Designing a nanobody against a Sphingobacteriaceae integrase-like protein

The target is an integrase-like protein from Sphingobacteriaceae: MRTNINLLFYLKKRSTYKNGPVAIYLRFTVDGQRAEASTGKTCDPSRWNTQADRAIGTKEDARTLNSYLDTLQAKAQEIHRWMTANDEMVTAESLKNRFIYW

The starting nanobody, numbered sequentially along its chain, is: QVQLVESGGGLVQPGGSLRLSCVDSRSDLEVLLENWYRQAPGKERELVAALINGGITDYADSVKGRFTISRDNAKNTVYLQMRDLKPEDTAVYYCNLFALGLPGLAPWGQGTQVTVSS

Predicted structure:
Amino acid sequence: MRTNINLLFYLKKRSTYKNGPVAIYLRFTVDGQRAEASTGKTCDPSRWNTQADRAIGTKEDARTLNSYLDTLQAKAQEIHRWMTANDEMVTAESLKNRFIYW
Amino acid sequence: QVQLVESGGGLVQPGGSLRLSCVDSRSDLEVLLENWYRQAPGKERELVAALINGGITDYADSVKGRFTISRDNAKNTVYLQMRDLKPEDTAVYYCNLFALGLPGLAPWGQGTQVTVSS
């Protein structure tokens, strides 16, 4: 069965957040269920475009970060395509596990 | 299937240098992302360095200026040159890659141990 997925990069603030860069996470949403994986990158909230789920600006640091996030999104989409083609069950957790371990 | 083999670890004194190597078994892949991760005992695996689209480099703040990621396309080898090593760099180091057309990423290898102690 083909399953629709949604991918979103977001800043995961801790409840005690003060200021400074925040870790960027990739959220996998499948049939209303969510899972997430760290991207290993951070971004200051003032430099993050939530609607675009990317860093603001065209300077080299933003372009480098956005290129990295683009490749992570491509990775998740390729894994989803492969799992679908091989009749593997796609859930938020299974997609995340493949993303992290493979 | 792609297999990744890490090597080059060892025991080194603080301030020393090591160069880690990661060889993949397939030379025909369009590799879009090559990473080095490390994992210290009791800690989560953390991203150390990334080589993006074969040219753009990025590093964790803790290793900037000390570590350099590079690739030798003729040898299908990614390197992590580590300089000015510190005890907190002690960990097992793993490489990882993403390529188009690959069914997922290759499984994590066994890694290579780096130990920095006097």

All structures and binding effects here are computed predictions, not measurements.

With L33Y/I52G/F98M/A106Y in place in the first round, the binder is predicted to fall far short of the starting design. Originally, binder L33 in CDR1 and I52 in CDR2 both lean on target Y68, while in CDR3 F98 lies against target A74, K75 and E78, and A106 grazes target W102. The variant cannot be placed reliably. Disturbing two helical patches at once may be the cause, but no single mutation can be blamed.

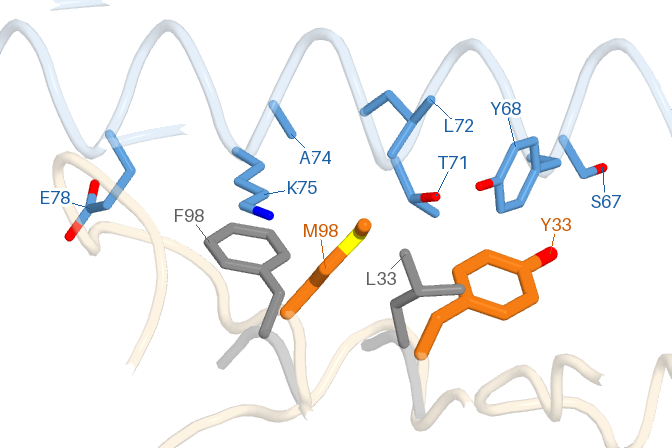
F98M and L33Y overlaid on the earlier pose near target Y68, K75 and E78, with old side chains gray, new ones orange and target residues blue. Each close-up shows one of several predicted models, with close polar atoms joined by dashes; the text goes by what most predictions agree on, which may be fewer bonds.

Versus the starting design, the P107F variant is probably the weaker binder. The CDR3 proline rests on target W102, and with phenylalanine there is no dependable model of the complex. Proline restricts the backbone, so the mutation may cost loop shape as well as fit.

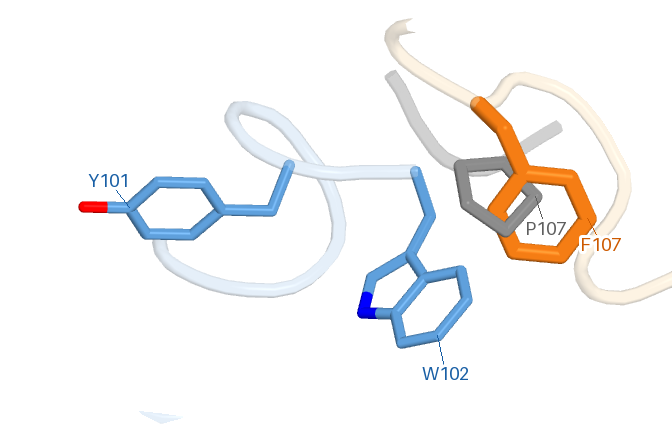
P107F overlaid on the earlier pose, beside target Y101 and W102.

The I52V variant should bind less tightly than the starting design. Binder I52 covers target S67 and Y68. Valine is one carbon smaller and may fill that space less well in this setting, though its placement is uncertain.

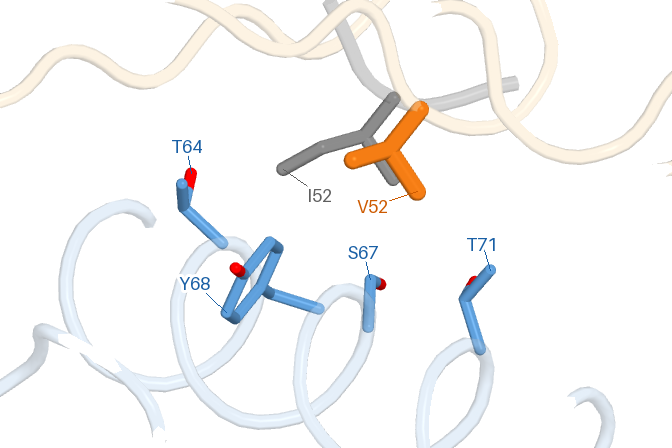
I52V with target T64, S67, Y68 and T71.

As for L32Y/L33Y/Y59S/P107S, the prediction is much looser binding than at the start. Binder L32 and Y59 only brush target T71 and K41, whereas L33 and P107 sit against target Y68 and W102. No clear binding arrangement emerges, and changing those two packed residues is a plausible reason.

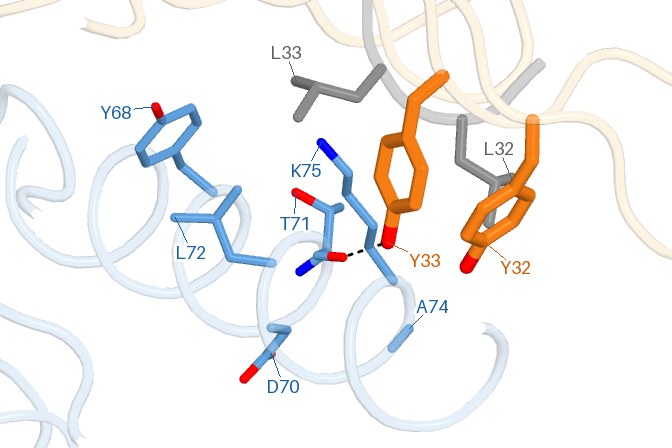
L33Y and L32Y near target Y68, T71 and A74.

Consider L33I, which is expected to worsen binding greatly, so the starting design stays. Isoleucine is as large as leucine but branches closer to the backbone. The new contacts are unresolved, yet the result suggests that packing against target Y68 depends on shape as well as hydrophobicity.

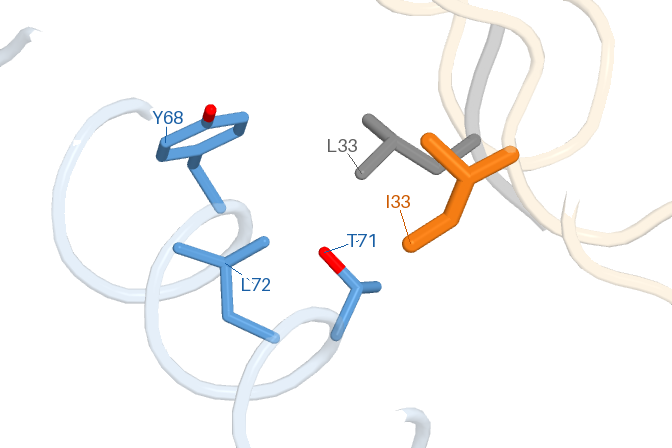
L33I with target Y68, T71 and L72.

With E34D/G104P in place, the binder is predicted to outperform the starting design. Binder position 34 in CDR1 has no lasting target contact before or after. G104 in CDR3 has none either, but P104 nestles against target W82, R98 and W102. A proline ring suits flat tryptophan faces and may also stiffen the loop. It is the likelier contributor, although neither mutation is tested alone. Both carry forward.

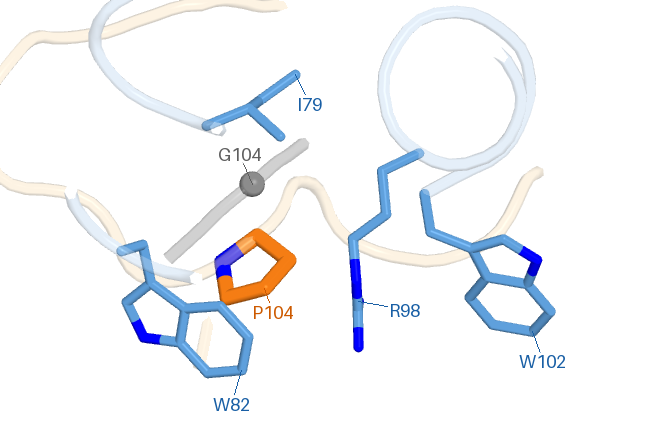
G104P among target I79, W82, R98 and W102.

Versus this new best design so far, the I52V variant is probably a much weaker binder. Trimming the side chain that meets target S67 and Y68 again leaves the complex poorly defined, so the gains elsewhere apparently do not compensate.

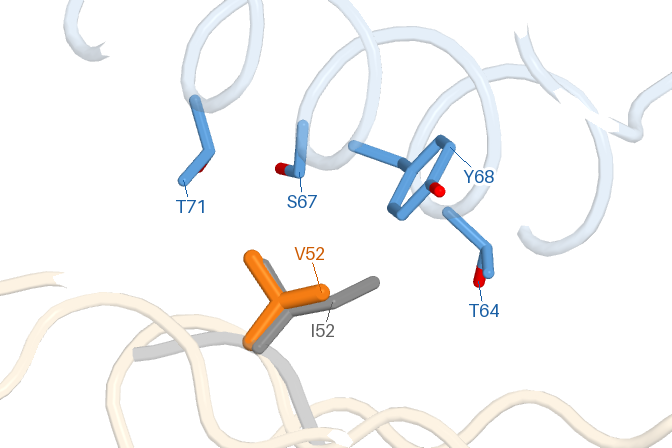
I52V beside target S67 and Y68.

The I52V/G55E/D58V/A106D variant should bind more tightly than the best design so far. Binder V52 keeps target Y68 but loses S67. In the same loop, D58 has a salt bridge to target K41 and touches T64, whereas V58 packs against target K41 and Y68. Binder position 55 still makes no steady contact, and 106 still skims target Y101. Elsewhere, the binder's Y59 gains a backbone hydrogen bond to target K41, its D61 a hydrogen bond to target T42, and its L100 a contact with target E78.

Perhaps V58 supplies nonpolar surface around target Y68 that makes the smaller V52 acceptable, though this round cannot separate the effects. A mutation that is unfavorable alone can belong to a favorable combination. All four are kept.

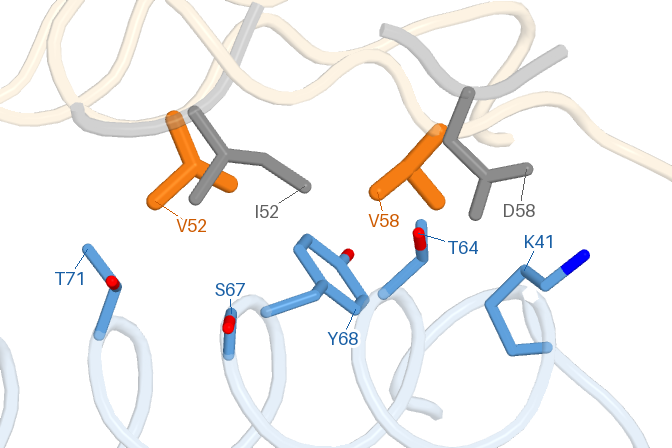
I52V and D58V with target K41, T64, S67 and Y68.

For L32Y/F98I, the modelled binding is far looser than in the best design so far. Binder L32 hardly reaches target T71, but F98 spans target A74, K75 and E78. The variant has no trustworthy placement. Isoleucine may be unable to cover the helix as a flat ring does.

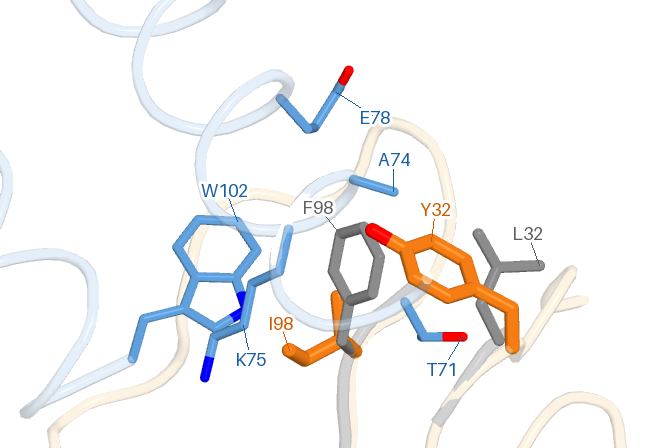
F98I and L32Y overlaid on the earlier pose, near target T71, A74, K75 and E78.

Consider D34E/V52I/V58N/L102G, which is predicted to weaken binding sharply. Two mutations restore starting residues, V58N puts a polar amide where valine meets target K41 and Y68, and L102G removes a light CDR3 touch on target W82 and W102. Lost nonpolar packing and a floppier loop could both matter, but the new geometry is too uncertain to tell.

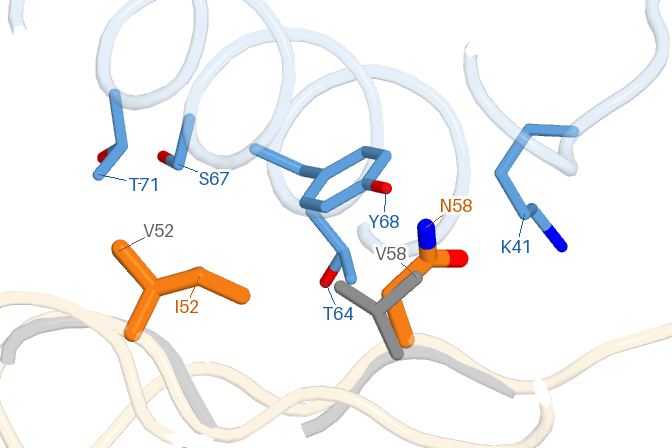
V58N and V52I overlaid on the earlier pose, near target K41 and Y68.

With L32H/L33H/Y59D/P104F in place, the binder is expected to badly underperform the best design so far, and it finds no convincing position. Polar histidines replace the leucines by target Y68 and T71, and aspartate replaces the tyrosine that has a backbone bond to target K41. Also gone is binder P104, which fits against target W82, R98 and W102 and has a backbone bond to that arginine. Any of these changes could be costly.

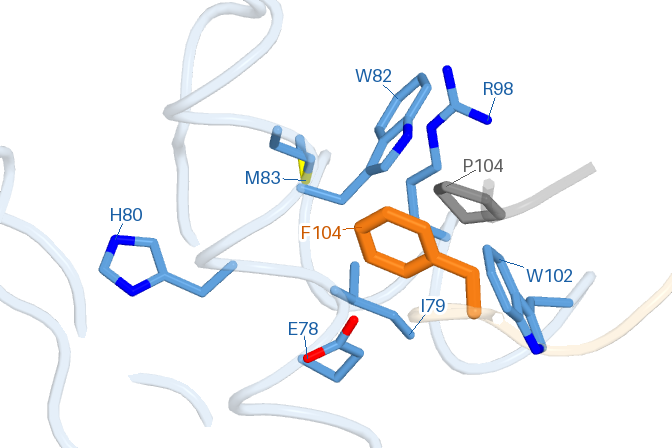
P104F overlaid on the earlier pose, among target W82, R98 and W102.

Versus the best design so far, the F98H variant is probably by far the weaker binder. Histidine keeps a ring but is smaller and more polar. Its contacts cannot be assigned, but target A74 and the carbon stretches of K75 and E78 seem to prefer phenylalanine's nonpolar face.

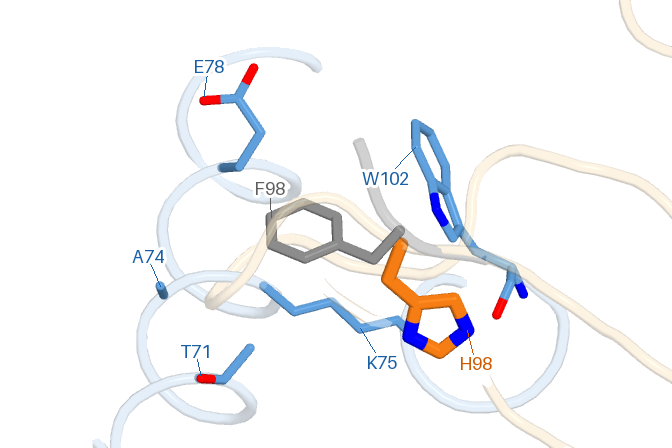
F98H overlaid on the earlier pose, by target A74, K75 and E78.

The L102Y variant should bind about as well as the best design so far, and is not adopted. The binder's leucine lightly touches target W82 and W102, and tyrosine brushes only the latter. The hydrogen bond from binder D61 to target T42 also disappears. A position this peripheral may simply have room for another large side chain.

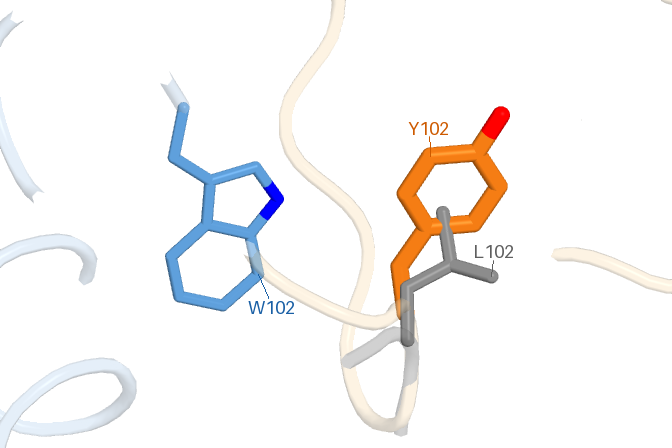
L102Y beside target W102.

Turning to N96R/F98Y, the computed binding is much looser. In CDR3, N96 only grazes target K75 and W102, while R96 lies against W102 and hydrogen bonds to the backbone of target Y101. Binder Y98 keeps target K75 and E78 but exchanges A74 for W102. Binder V52 gains target T71, yet binder D61, L100 and P107 lose target T42, E78 and W102, respectively. The larger side chains may shift the whole interface, so attractive local contacts need not add up to a gain.

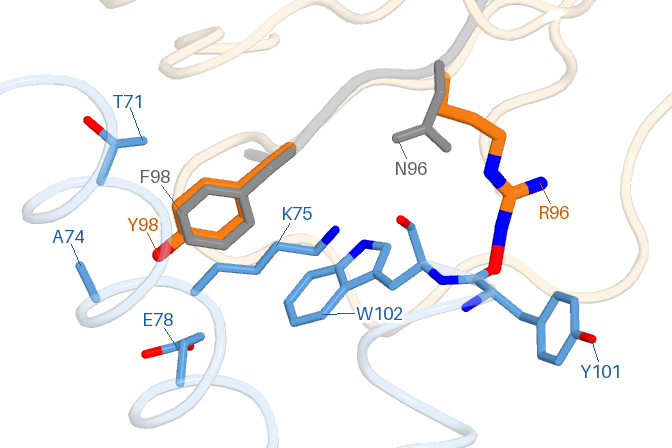
F98Y and N96R with target A74, K75, E78, Y101 and W102.

Consider L32E/I56W, which is predicted to worsen binding severely. It puts a charge near target T71 and a bulky ring where I56 in CDR2 rests on target T64. Either could be a poor fit, and without a reliable structure the cause stays open.

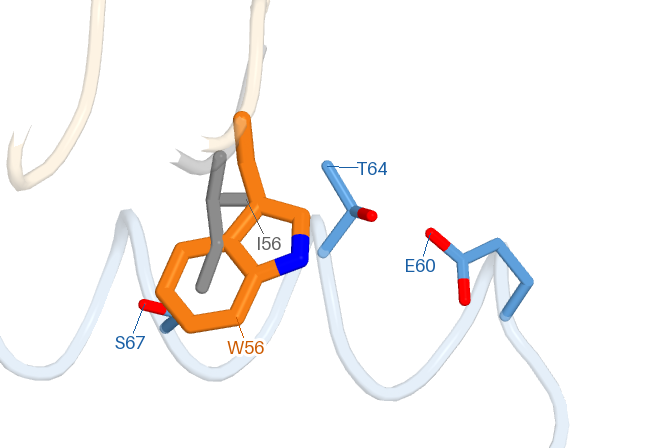
I56W near target E60, T64 and S67.

With T57A in place, the binder is predicted to outperform the best design so far, and the mutation is kept. Both threonine and alanine at this CDR2 position scarcely meet target T64, and binder W108 loses its hydrogen bond to the backbone of target Y101. The contacts do not explain the gain.

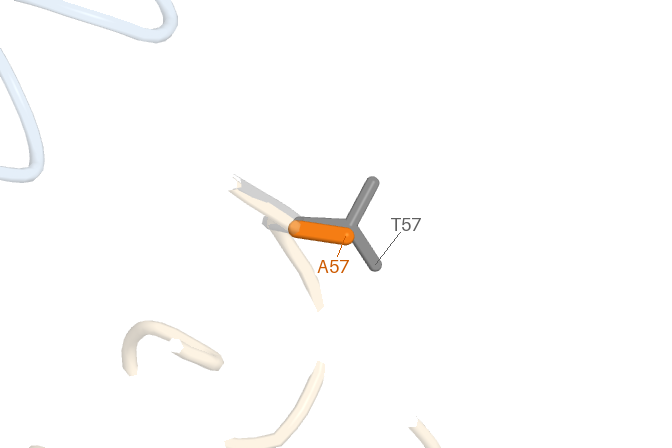
T57A, with no target residue close enough to be drawn.

The best design overall carries E34D/I52V/G55E/T57A/D58V/G104P/A106D. It is predicted to bind far better than the start, with moderate confidence in the modelled interface: QVQLVESGGGLVQPGGSLRLSCVDSRSDLEVLLDNWYRQAPGKERELVAALVNGEIAVYADSVKGRFTISRDNAKNTVYLQMRDLKPEDTAVYYCNLFALGLPPLDPWGQGTQVTVSS

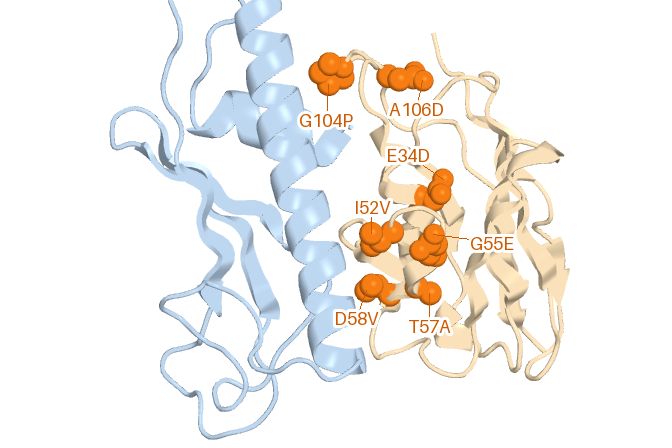
The final complex, with the target pale blue, the binder pale orange and side chains that differ from the start as orange spheres.

On this target, the predictions favor closely fitted nonpolar side chains. Binder L33, L47, A50, V52 and V58 surround target Y68, and binder I56 covers target T64. Binder F98 lays a plain aromatic ring along the target helix from T71 to E78. The leucines and prolines at binder positions 102 to 105 meet target W82 and W102, with P104 reaching both. Polar contacts from binder Y59 and D61 to target K41 and T42 complete the interface.

The predictions argue against isoleucine at binder position 33 and against replacing F98, since every variant altered there fares much worse. They also disfavor phenylalanine at 107 and shortening I52 on its own. Valine at 52 is favored only in the company of G55E, D58V and A106D.